User: The target is peptide deformylase from Roseobacteraceae, the enzyme that removes the formyl group from newly made proteins.

Target sequence: MTDAPILPIDHPLMSEPSDPVTDFDGFIAELADEMFEVMDMAGGQGLAAVQIGVPLRLIVVDMPDAMGEQHRMALANPRIIARSDTMETREEGCLSLPDHELEVPRYTHIEVAFTHLTGEDDTLIAHGPLAVALQHEIDHTDGILFFDRVARLRRSRAAGYFAKPIPPQE

Starting 78-residue minibinder: MREIFSAYRDVALLLAEARASGGPSPEQAEALRRAVERFAYLRRRSPDAREMYVNLLKGRIRRLGGPVAEELVRIIER

What is the site like?

Reply: It spans helices and loops in the target's N-terminal region, where hydrophobic F27, L31, V54 and P55 lie among acidic E16, D19 and E30. The binder faces it with helices 1 and 3. All structures and outcomes here are computed, not measured.

User: In helix 1, binder Y8 rests on target V54 and P55, and binder L13 on target L7 and H11. Imagine a version differing only by Y8V and L13D. How would its affinity compare?

Reply: Predicted affinity is lower, so the start remains the working design. Binder V8 loses target P55, while binder D13 hydrogen-bonds to target H11 but leaves L7. Reduced hydrophobic contact may be the cost, though neither mutation is tested alone.

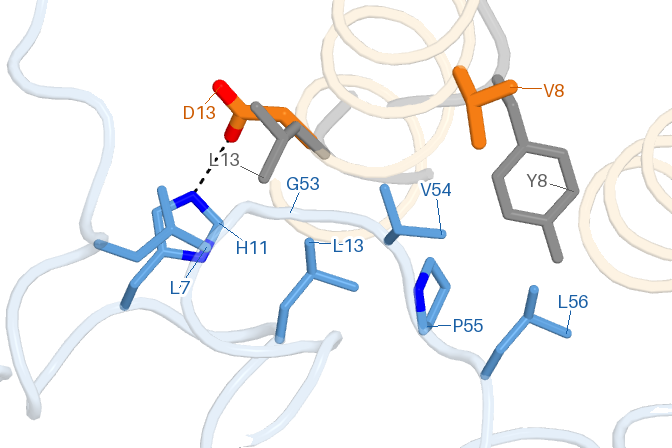
Y8V and L13D near target L7, H11, V54 and P55, with old side chains gray, new ones orange and target residues blue. Throughout, dashed lines are the polar contacts of just the one model drawn; the text goes by what most predictions agree on, which may be fewer bonds.

User: Binder A16 in helix 1 touches target P12 and L13, and binder Y53 in helix 3 touches target F27. Does A16E with Y53F enhance binding?

Reply: No, it reduces predicted binding and is dropped. Binder E16 sits near the like-charged target E16, whose salt bridge with binder R60 passes to R63. Binder F53 leaves target F27. Either repulsion or lost aromatic packing could be responsible.

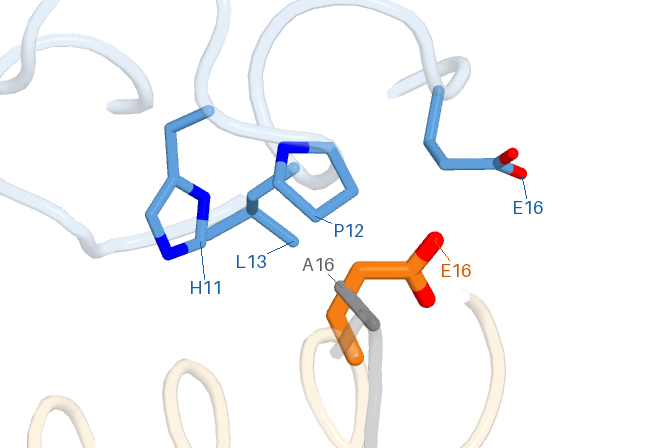
A16E beside target P12, L13 and E16.

User: Binder L56 in helix 3 lies against target D19. Is L56F likely to make the binder stickier?

Reply: No, it is predicted to be less sticky, so leucine stays. The ring keeps target D19 and also reaches P20, so the contacts don't explain the decline.

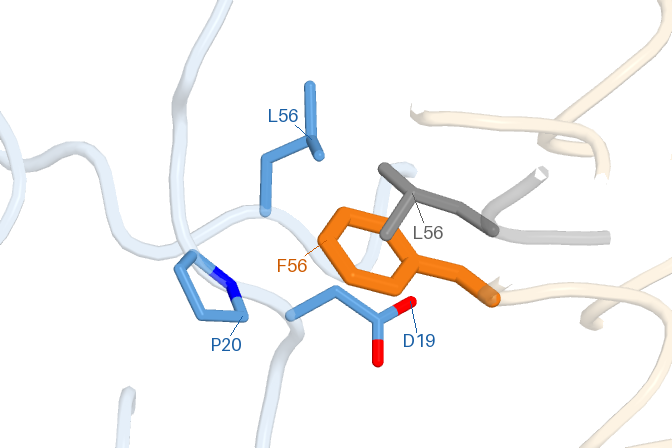
L56F beside target D19, P20 and L56.

User: Binder F5 in helix 1 contacts target F27 and L31, and binder M52 in helix 3 lies along target V21, T22 and D23. How would affinity compare with F5L and M52Q?

Reply: Predicted affinity is higher, and this becomes the working design. Binder L5 adds target V54, while binder Q52 hydrogen-bonds to the target's T22 side chain and T22 and D23 backbone. Elsewhere, binder R9 gains a salt bridge to target E34, and binder Y53 a hydrogen bond to target D25. An amide plausibly suits this polar loop, but either mutation could drive the gain.

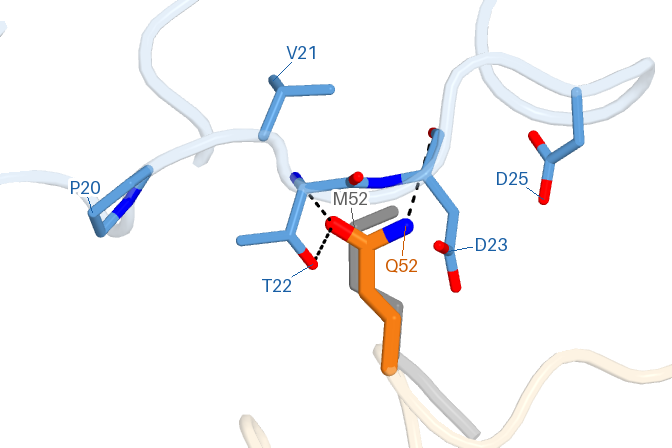
M52Q beside target V21, T22 and D23.

User: Binder L13 now touches only target L7. Does L13V enhance binding?

Reply: Yes, it enhances predicted binding and is carried forward. Valine also touches target L7, so the contacts offer no clear reason. A compact hydrophobic group may fit better here than longer leucine or charged aspartate.

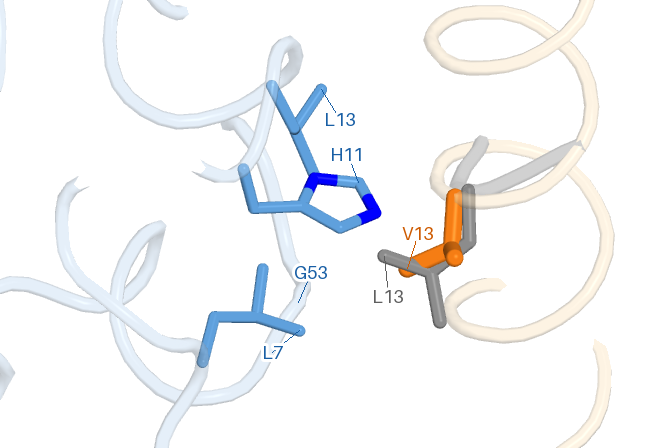
L13V near target L7, H11 and G53.

User: At the binder's N-terminus, M1 touches target G26, F27 and E30. Binder R9 in helix 1 pairs with target E34 and hydrogen-bonds to the target's I52 backbone. Are M1H and R9F likely to make it stickier?

Reply: No, it is predicted to be far less sticky, and both are discarded. The variant cannot be placed reliably on the target. Phenylalanine cannot make arginine's polar bonds, a plausible cause, although M1H may contribute.

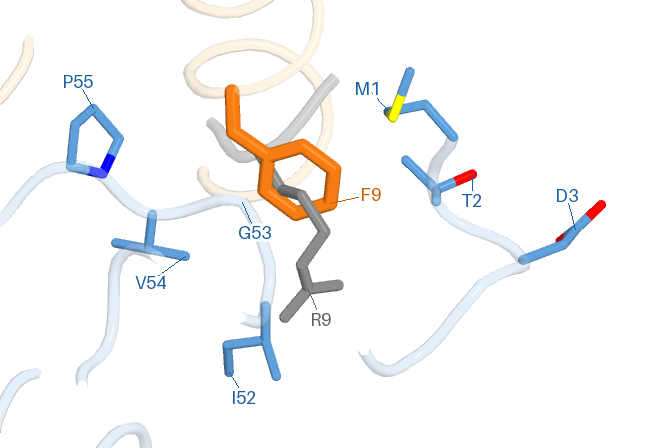
R9F near target I52, G53 and V54.

User: Binder R60 in helix 3 forms salt bridges with target E16 and D19, hydrogen-bonds to the target's P17 backbone and touches its P55. Imagine changing only R60Q. How would affinity compare?

Reply: Predicted affinity is far lower, so arginine stays. Glutamine makes just a hydrogen bond to target D19, which also loses its salt bridge to binder R63. This acidic patch probably needs arginine's charge and reach.

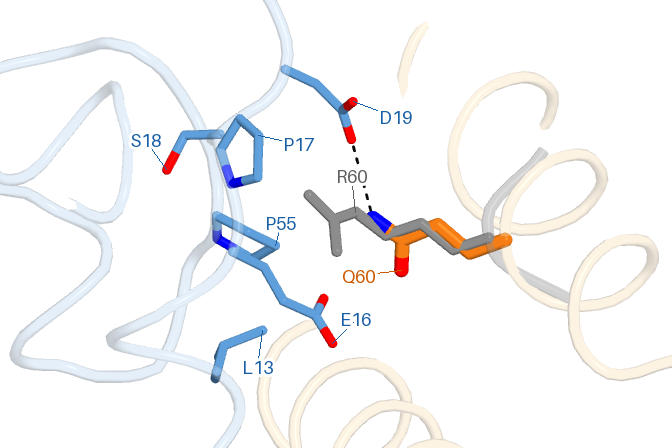
R60Q among target E16, P17, D19 and P55.

User: Binder S21 in helix 1 has no lasting contact with the target. Does S21A enhance binding?

Reply: No, predicted binding is essentially unaltered, and serine stays. Alanine doesn't engage the target either, which probably explains it.

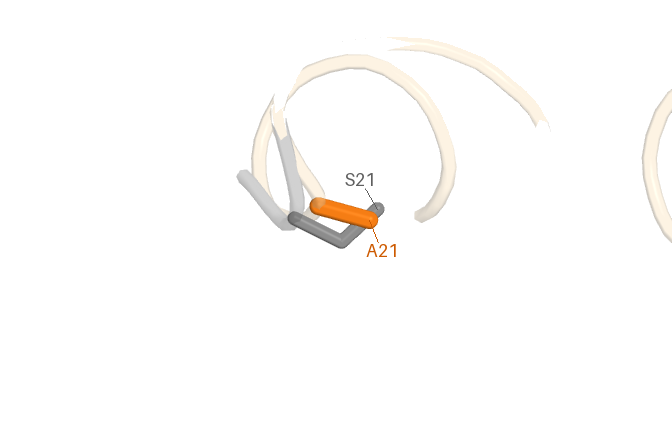
S21A, with no target residue near enough to show.

User: Binder A12 in helix 1 sits against target P55, and binder L56 against target D19. Is a step combining A12K and L56M likely to make it stickier?

Reply: No, it is predicted to be far less sticky and is dropped. No dependable bound arrangement emerges. Lysine may be too large for alanine's space, but its effect cannot be separated from methionine's.

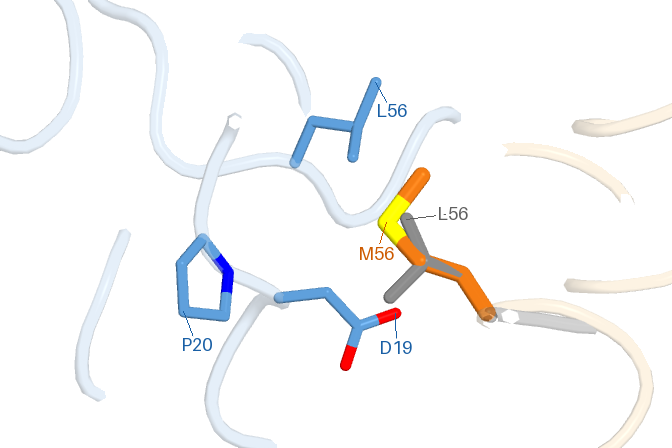
L56M near target D19, P20 and L56, with the variant overlaid on the earlier design's pose.

User: Binder E51 in helix 3 has no consistent target partner. How would affinity compare with E51D alone?

Reply: Predicted affinity is comparable, so the working design stands. Aspartate keeps the charge and likewise stays off the interface, presumably leaving it undisturbed.

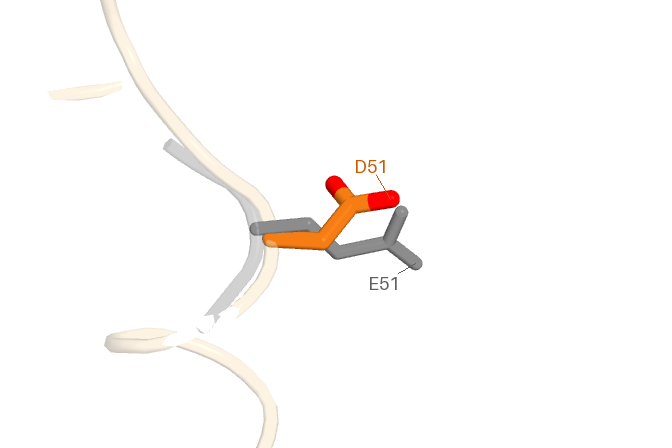
E51D, with no target residue close enough to draw.

User: Binder A16 touches target P12 and L13, while binder Q52 hydrogen-bonds to target T22 and D23. Does A16N with Q52I enhance binding?

Reply: No, it greatly reduces predicted binding, and neither is kept. The complex is too uncertain to assign contacts. Isoleucine cannot supply glutamine's side-chain hydrogen bonds, and asparagine may crowd a snug spot; either could matter.

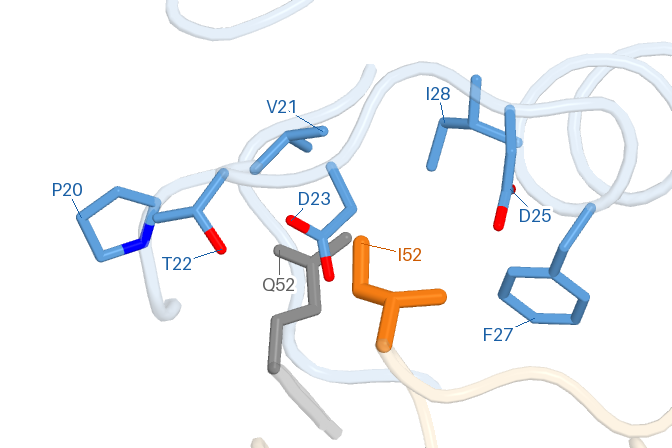
Q52I near target T22, D23 and D25.

User: Binder R19 in helix 1 forms a salt bridge with target E16, and binder L56 meets target D19. Are R19K and L56K likely to make it stickier?

Reply: No, predicted stickiness is about unchanged, so neither is adopted. Binder K19 only grazes target E16, while binder K56 hydrogen-bonds to the target's T22 and P20 backbone. A loss and a gain may cancel, or both may be minor.

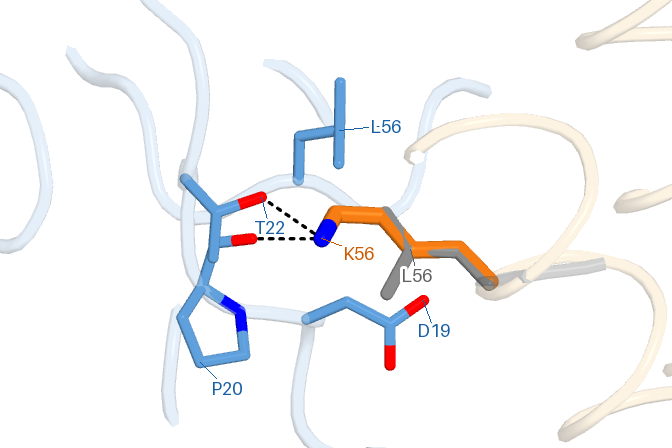
L56K beside target D19, P20 and T22.

User: Imagine instead only L56Y at that contact with target D19. How would affinity compare?

Reply: Predicted affinity is roughly unchanged, and leucine remains. Tyrosine adds contact with target P20 and L56 and hydrogen-bonds to that proline's backbone, but binder R63 loses its salt bridge to target D19. The hydroxyl may offset whatever made phenylalanine unfavorable.

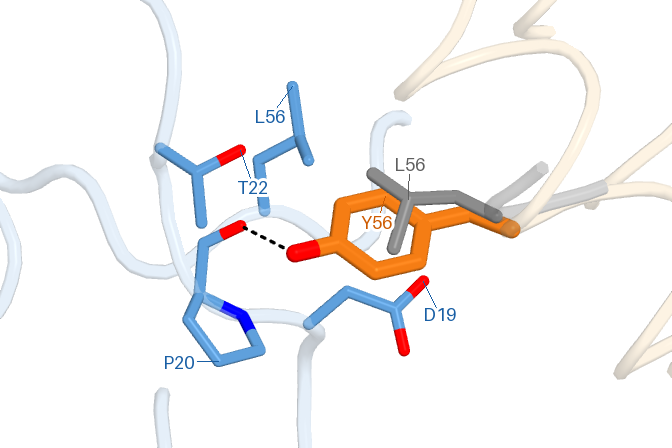
L56Y beside target D19, P20 and L56.

User: In helix 1, binder I4 touches target F27, and binder L5 touches target F27, E30, L31 and V54. Does I4L with L5I enhance binding?

Reply: Yes, this step enhances predicted binding, and both mutations join the working design. Binder L4 keeps target F27, binder I5 gives up only target V54, and binder V13 gains target G53. Rearranged branching may improve the hydrophobic fit, though the contacts don't establish that or single out either mutation.

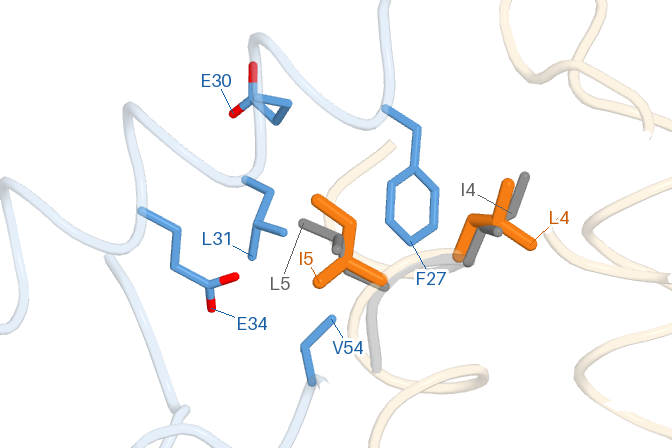
I4L and L5I near target F27, E30, L31 and V54.

User: Binder R2 in helix 1 leans on target E34 and forms salt bridges with target E30 and E37. Is R2K likely to make it stickier?

Reply: No, predicted stickiness is about the same, so arginine stays. Lysine touches target E30 without those salt bridges, suggesting that they contribute little or that a nearby positive charge suffices.

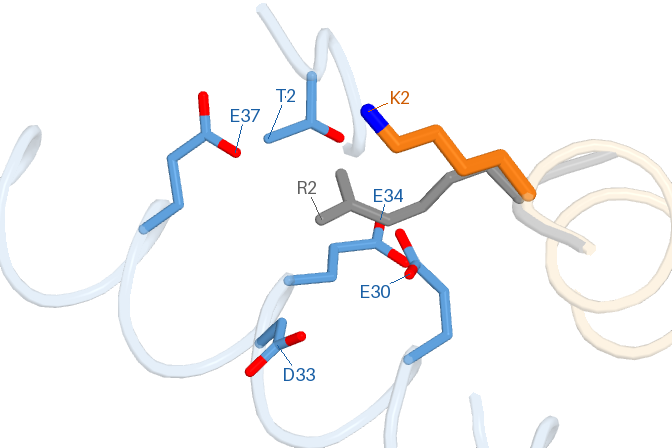
R2K near target E30, E34 and E37.

User: Binder Q52 hydrogen-bonds to the target's T22 side chain and T22 and D23 backbone. How would affinity compare with only Q52H?

Reply: Predicted affinity is comparable, and glutamine stays. Histidine loses the backbone bonds but still hydrogen-bonds to target T22 and lies against both residues. Its ring's packing may make up the difference.

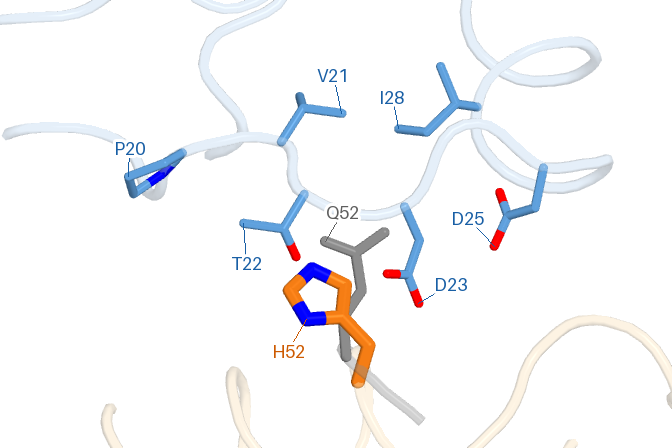
Q52H beside target T22 and D23.

User: Which design comes out best overall?

Reply: The one carrying I4L, F5I (by way of leucine), L13V and M52Q. It is predicted to bind far better than the start, with a confidently modelled interface.

Its sequence: MRELISAYRDVAVLLAEARASGGPSPEQAEALRRAVERFAYLRRRSPDAREQYVNLLKGRIRRLGGPVAEELVRIIER

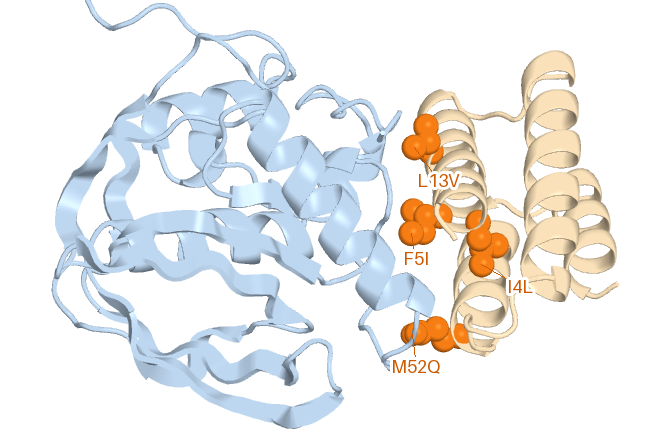
The whole final complex, with the target pale blue, the binder pale orange and side chains that differ from the start as orange spheres.

User: What does this target want from a binder?

Reply: The predictions favor a hydrophobic face on helix 1: leucine and isoleucine at binder positions 4 and 5 against the target's F27 and L31 patch, and valine at 13 against target L7. On helix 3, they favor arginine at 60 for target E16 and D19, and glutamine or histidine at 52 for the target's T22 loop. They also favor retaining binder Y8, R9, Y53 and the small A12 and A16, although that evidence comes from paired mutations.

Binder positions 2, 21 and 51 tolerate conservative changes, and 56 accepts tyrosine but fares worse with phenylalanine. Above all, the predictions argue against removing binder R60's charge and, less certainly, against hydrophobic replacements at binder positions 9 and 52 or larger polar or charged side chains at 12 and 16.